# Shaping a minibinder against an Mrr domain protein

A tryptophan near the N terminus was the most distinctive residue of this site, which also took in two helices and the loops beside them. The target was a restriction endonuclease type IV Mrr domain-containing protein from Thermoprotei, possibly just one domain of it, and the binder was a 78-residue minibinder.

Target: MVWTWTARKIAKLIRENGVLGKIASLYVASGHAVTLNVKVGEHRVDIVASKDNVKYAIKTHLTSNPVTPKEVEEIANASSKFNAKPTLLIYGSAKIPEETLSKAKELGVKLKRVRKITLTPH

Starting binder: MSRSARYILEHMVGVAAGLDDQDDVVLINKVFFKRLVKEHPQYSRRELFNELAIMLRRFARENPKKKRIVDAVLKELQ

Modelled complex:
Amino acid sequence: MVWTWTARKIAKLIRENGVLGKIASLYVASGHAVTLNVKVGEHRVDIVASKDNVKYAIKTHLTSNPVTPKEVEEIANASSKFNAKPTLLIYGSAKIPEETLSKAKELGVKLKRVRKITLTPH
Amino acid sequence: MSRSARYILEHMVGVAAGLDDQDDVVLINKVFFKRLVKEHPQYSRRELFNELAIMLRRFARENPKKKRIVDAVLKELQ
Repeated sequence: MVWTWTARKIAKLIRENGVLGKIASLYVASGHAVTLNVKVGEHRVDIVASKDNVKYAIKTHLTSNPVTPKEVEEIANASSKFNAKPTLLIYGSAKIPEETLSKAKELGVKLKRVRKITLTPH
Repeated sequence: MSRSARYILEHMVGVAAGLDDQDDVVLINKVFFKRLVKEHPQYSRRELFNELAIMLRRFARENPKKKRIVDAVLKELQ
């Protein structure tokens, strides 16, 4: 059945790529085609996701360190080189300082958070 | 139910079948369900949930070891 093959591909994505694979699987579930670990000149983009002829360049923040304005600048710069909408995806509860929020607004970078706790209500 | 809606519902059952981590199954299926509702305005959220519940509960009856995961998905999405 079709769902069996798709589920095995999602499971493989997660097993082979860890948290990055988990994040990519969410984009697959929402209807995107995904490519992992894309090099754009001197930059690396963790995920490129596309749907309906719109391309998204995604860099992930996987640590507990505060999200920095430099990370925002890096994905904005990388995405501009191949006409993609920039996203910085925060996996977990890392703080987003006001200066980082301001930089994201200035450069048009989407800040997106994925939290484990928000998906398992008590 | 339309072919495109059934396609997404079948993927949701497949995720429950193919993954062992409950949090991953719930997270992925929450995204699938959001897409299902958004892309099928001809159906109410309740109608789509009811069909999912029929399919997942049948799957759980056939696969008792997956009952906890199925229950968690249905509780999250109801």

All structures and outcomes here were computed, so they are plausible predictions that no experiment has checked.

At the start, the binder's first helix lay along the target's V2, W3 and T6, and L19 in the following loop rested on the target's A11 and I14. The second helix covered the target's I10 and the stretch from K22 to S30, and reached K51. Each variant was made from the best design so far, called the template, and compared with it.

1. In the E10D variant, predicted recognition of the target was about equal to that of the template. The glutamate, on the binder's first helix, had only brushed the target's W3, and the shorter aspartate brushed T4 instead. Neither acid had much of a foothold, and the swap was not kept.

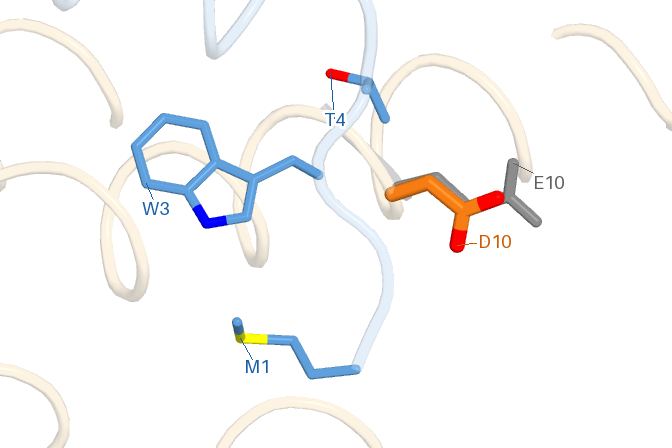
E10D near the target's M1, W3 and T4, with the old side chain in gray, the new one in orange and the target's residues in blue. Throughout, dashed lines are the polar contacts of just the one model drawn; some don't hold up in repeat predictions, and the text doesn't count them.

2. As a result of G14L+L27G, predicted affinity fell sharply. G14 on the first helix had lain close to the target's W3 and A7, while L27 on the second had rested against the target's L26. The variant could not be placed reliably on the target. Crowding at position 14 or the loss of a hydrophobic, helix-friendly side chain at 27 could each explain this.

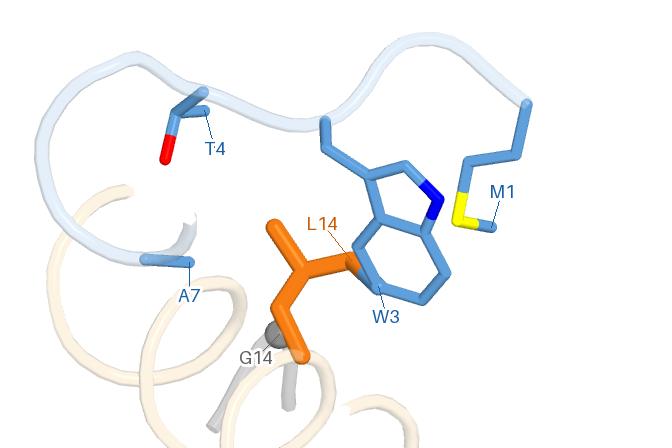
G14L with the target's M1, W3, T4 and A7.

3. The binder was altered by E10D+I28Q, and its modelled grip loosened greatly, leaving no dependable bound arrangement. Since E10D alone had made little difference, suspicion fell on I28Q. The isoleucine, on the second helix, had nestled against the target's I10 and S25, where a polar amide would probably be a poor substitute for branched hydrocarbon.

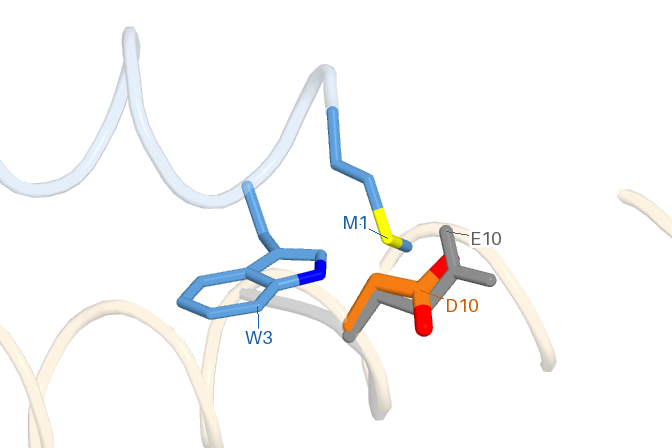
E10D beside the target's M1 and W3, with the variant laid onto the earlier design's pose.

4. Carrying L27S+F32L, the binder was predicted to bind far less well than the template. L27 had covered the target's L26, and F32 had lain against its I10 and A29. Both swaps trimmed hydrophobic bulk from the second helix, and no convincing complex emerged. This variant could not show which loss mattered more.

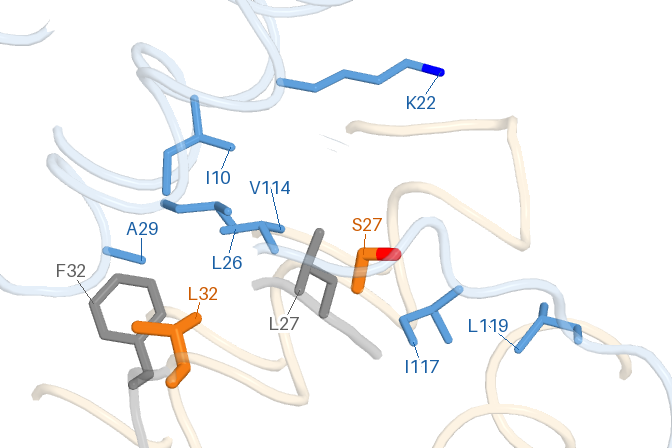
L27S+F32L among the target's I10, K22, L26, A29, V114, I117 and L119.

5. In the E10N+H11I variant, computed recognition was greatly improved over the template. Where E10 had grazed the target's W3, the neutral asparagine settled against V2. H11 had touched and hydrogen-bonded to the target's T6; isoleucine gave up that bond but lay against both T4 and T6. Elsewhere, the binder's V31 lost its contact with the target's L26. A closer fit along the target's N-terminal segment may explain the gain, though neither swap could be credited alone. This variant became the template.

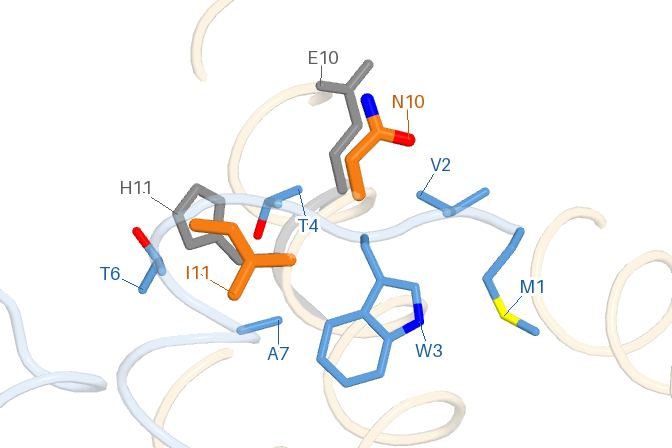
E10N+H11I along the target's M1, V2, W3, T4, T6 and A7.

6. With R35Y, predicted affinity dropped steeply. The arginine, on the second helix, had leaned on the target's S30 and donated a hydrogen bond to the backbone of A29. Carbonyls near the end of a helix are good partners for a long, positively charged donor. A rigid tyrosine ring presumably could not serve the same purpose, and the variant found no reliable binding position.

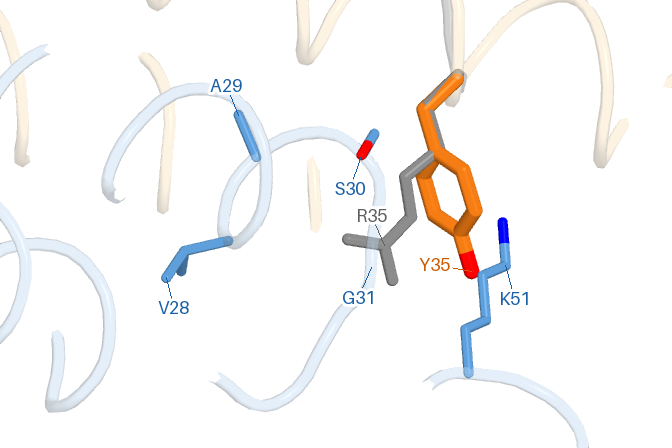
R35Y near the target's V28, A29, S30, G31 and K51, with the variant laid onto the earlier design's pose.

7. The swaps N10S+N63D left the modelled grip about as it was. Serine gave up the asparagine's contact with the target's V2 and only skimmed T4, while position 63, in a binder loop, had no lasting contact in either form. The V2 contact therefore looked dispensable. The template stayed the same.

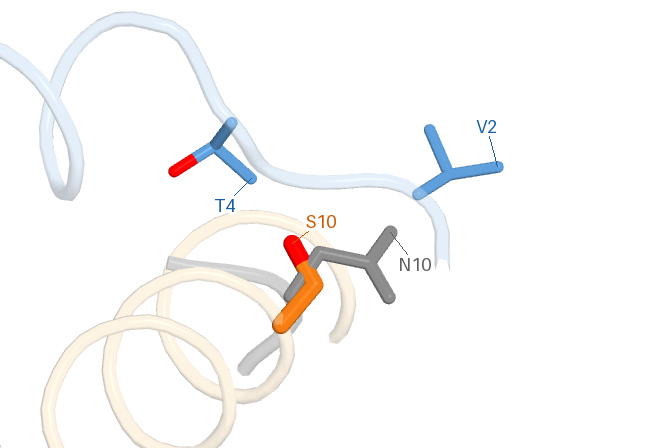
N10S with the target's V2 and T4.

8. Carrying D24T+R35Q, the binder was severely impaired in predicted binding. D24, early in the second helix, had formed a salt bridge with the target's K22; threonine replaced it with a hydrogen bond and also touched the target's I117. Glutamine at 35 still rested on the target's S30 but lost the bond to the A29 backbone. Both swaps removed a charge from the interface, and either could have been costly.

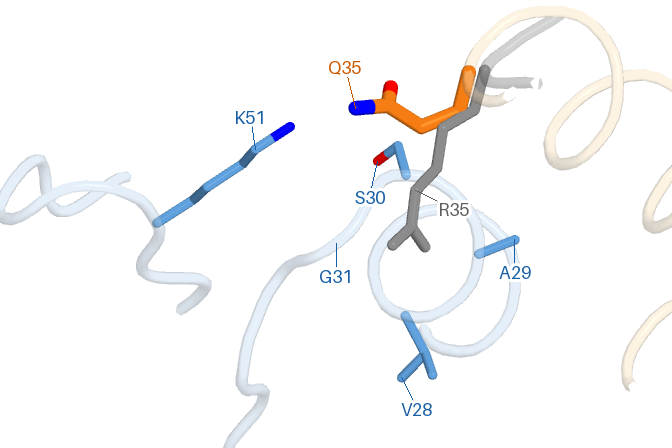
R35Q beside the target's V28, A29, S30, G31 and K51.

9. In the L27R variant, predicted recognition matched that of the template. Leucine had lain against the target's L26 and I117. Arginine kept L26, exchanged I117 for V114 and hydrogen-bonded to the backbone of R115, while the binder's D24 picked up a contact with the target's I14. The arginine's hydrocarbon stem apparently stood in for leucine, but the new bond brought no net gain, and L27 stayed.

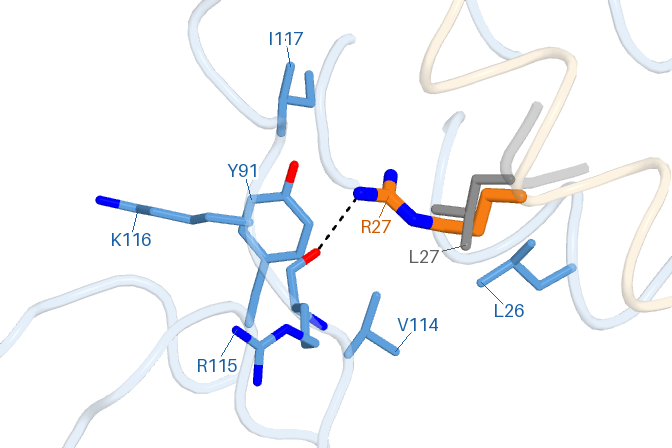
L27R among the target's L26, Y91, V114, R115, K116 and I117.

10. As a result of G18L, predicted affinity increased. Glycine, at the end of the first helix, had made only glancing contact with the target's W3 and A11. Leucine fitted against W3, A7, R8 and A11, apparently filling vacant space between the indole ring and the target's first helix. The binder's V13 and A17 also closed against W3, and its I11 against A7. G18L was carried into the new template.

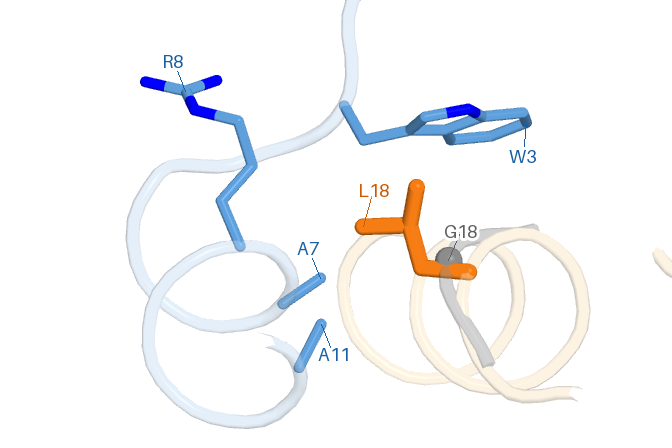
G18L with the target's W3, A7, R8 and A11.

11. The binder was altered by V15A+A17S, which weakened its computed hold considerably. V15, on the first helix, had lightly touched the target's A7 and I10, and alanine reached only A7. Serine at 17 stayed against the target's W3, as alanine had. These small contact changes did not explain so large a drop, although both swaps made this face less hydrophobic.

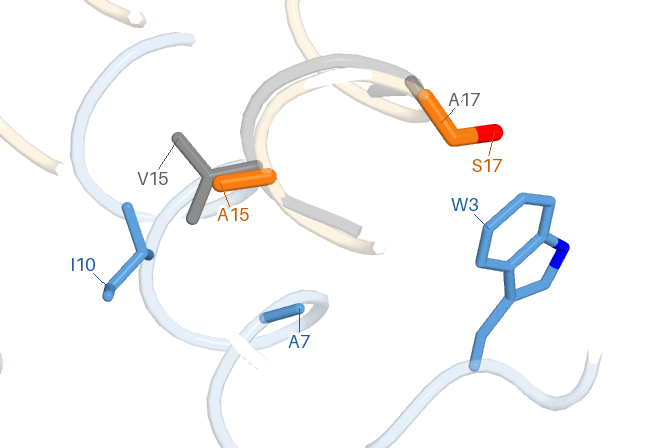
V15A+A17S beside the target's W3, A7 and I10.

12. Carrying R35L, the binder was expected to bind much more weakly than the template. Leucine only grazed the target's A29, S30, G31 and K51, and its side chain had no donor for the A29 backbone. The binder's I11 also slipped from the target's A7. This single swap suggested that hydrophobic bulk could not replace the arginine's reach and hydrogen bond.

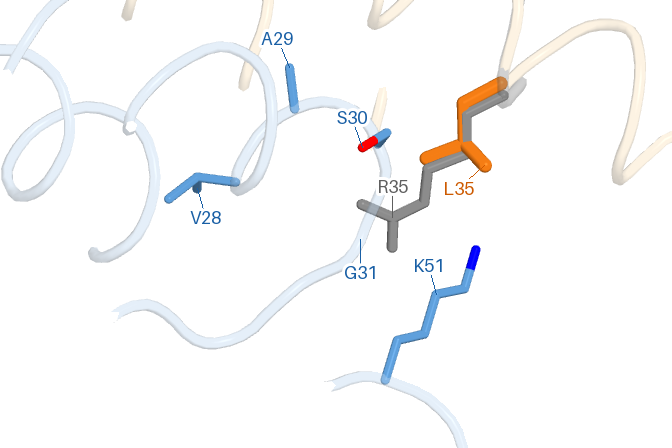
R35L facing the target's V28, A29, S30, G31 and K51.

13. In the L19S+R35E variant, modelled recognition was far poorer than in the template. Serine in the binder's loop hardly reached the target's A11 and I14, which leucine had covered. Glutamate at 35 formed a salt bridge with the target's K51 but lost the A29 bond. On the first helix, V15 gained a contact with the target's I10, but Y7 lost a hydrogen bond to T6, I11 left A7 and L18 left A11. The salt bridge evidently did not offset the combined losses.

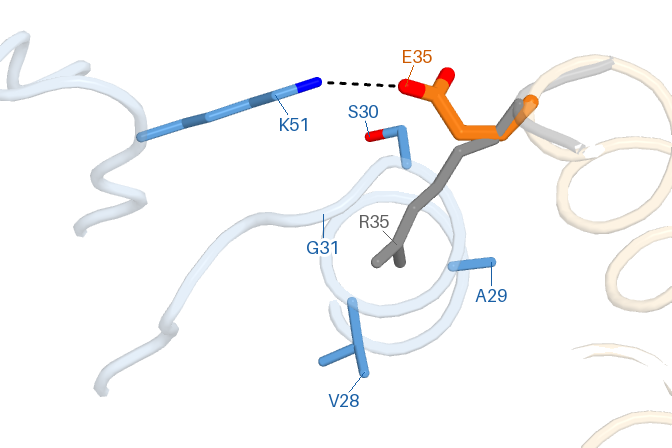
R35E near the target's V28, A29, S30, G31 and K51.

14. When L27R was made on the template containing L18, predicted affinity held. Leucine had touched the target's L26; arginine lay along L26, V114 and I117 and again bonded to the R115 backbone. Meanwhile, the binder's I11 lost its contact with the target's A7. A larger footprint did not amount to a better design, and leucine was retained.

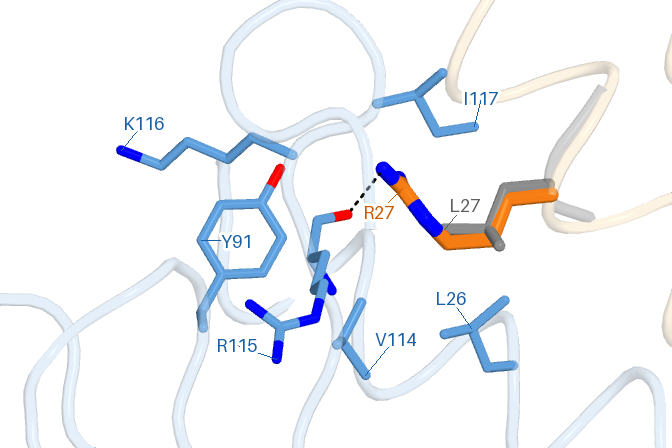
L27R alongside the target's L26, Y91, V114, R115, K116 and I117.

15. The swap F32L kept the modelled grip roughly where it was. Leucine held on to the target's A29 but no longer pressed against I10. The binder's V15 took up contact with that isoleucine and its E39 formed a salt bridge with K51, while its I28 left S25. An aromatic ring thus seemed optional here, hinting that L27S had been the larger problem in variant 4, albeit on an earlier template. F32 stayed.

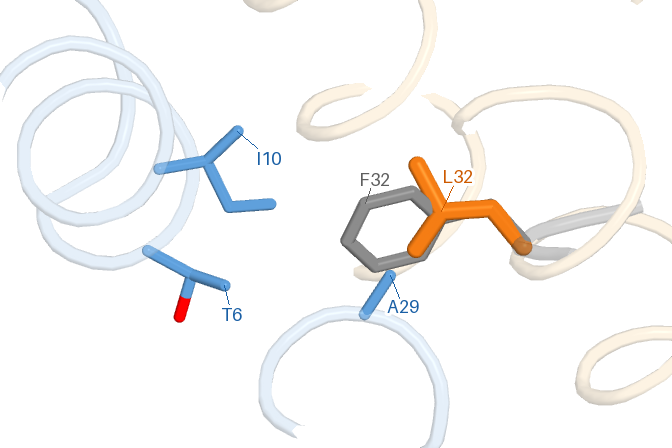
F32L with the target's T6, I10 and A29.

16. Carrying D23N, the binder was essentially unchanged in predicted binding. The aspartate, at the start of the second helix, had just skimmed the target's T118, and asparagine skimmed I117. The binder's V26 gained a contact with I117 as its L27 lost one with the target's L26. The charge at this peripheral position seemed to matter little, and the swap was not kept.

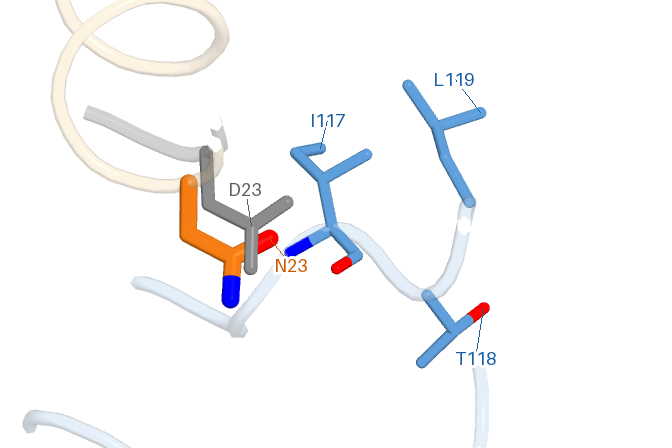
D23N next to the target's I117, T118 and L119.

17. In the L9M+I11S variant, computed recognition was improved over the template. Position 9, on the first helix, made no persistent target contact with either side chain. At 11, serine traded isoleucine's contacts with the target's T4, T6 and A7 for a hydrogen bond to T4. The binder's Y7 now lay against T4 and T6 and bonded to the T6 backbone, while its I28 lost contact with S25. The smaller serine may have made room for the tyrosine, though a contribution from M9 could not be excluded. Both swaps entered the template.

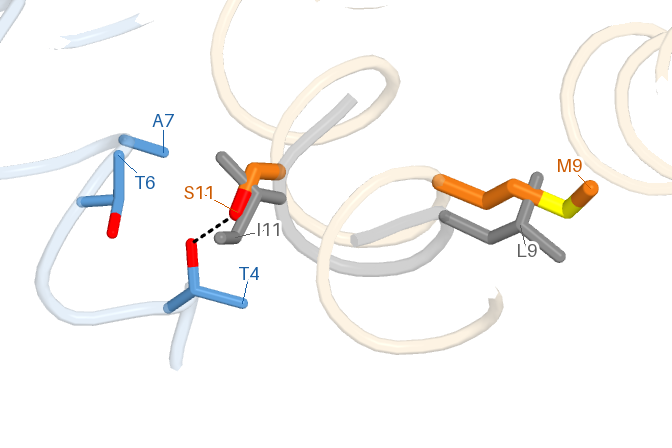
L9M+I11S with the target's T4, T6 and A7.

18. With N10K+F59K, predicted affinity held about level. Lysine at 10 brushed the target's W3 and T4, just as asparagine had. On the third helix, lysine at 59 rested against W3 in place of phenylalanine, probably because its long stem can also lie along an indole ring. The binder's S11 gained a contact with the target's T6, and its L27 lost one with I117. Neither swap was kept.

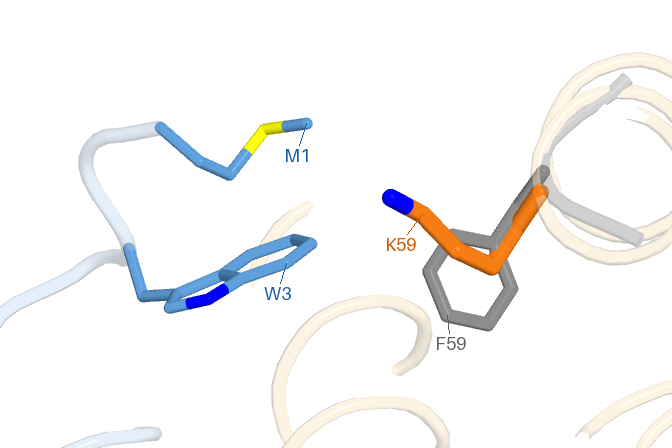
F59K beside the target's M1 and W3.

The best design overall was variant 17, which differed from the start by L9M+E10N+H11S+G18L and was predicted to bind far better, with a confidently modelled interface.

Final binder: MSRSARYIMNSMVGVAALLDDQDDVVLINKVFFKRLVKEHPQYSRRELFNELAIMLRRFARENPKKKRIVDAVLKELQ

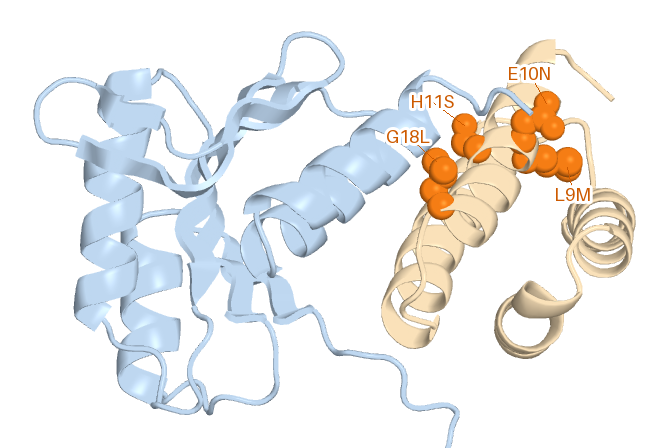
The whole final complex, with the target in pale blue, the binder in pale orange and the side chains that differ from the start as orange spheres.

The predictions favored a binder that surrounded the target's W3 with nonpolar surface, supplied by V13, A17, L18 and F59. Leucine at 18 was the one gain traced to a single swap. Beside it, the binder's V15, L19, I28 and F32 covered the target's A7, I10, A11 and I14. Variants that made positions 15, 17, 19 or 28 smaller or more polar fared poorly, although each carried a second swap. The target's T4 and T6 were best served by the hydrogen bonds of Y7 and S11 together.

On the second helix, the predictions favored arginine at 35, bonded to the target's A29 backbone; every variant that replaced it was far worse. Position 27 accepted leucine or arginine, both long enough to cover the target's L26, and position 32 accepted phenylalanine or leucine. The acids D24 and E39 paired with the target's K22 and K51, though neither was tested alone. Positions 10, 23, 59 and 63 tolerated the swaps tried there. The changes to avoid were losing R35 and stripping hydrophobic cover from the target's helices, with caution also warranted over bulk at 14 and the loss of charge at 24.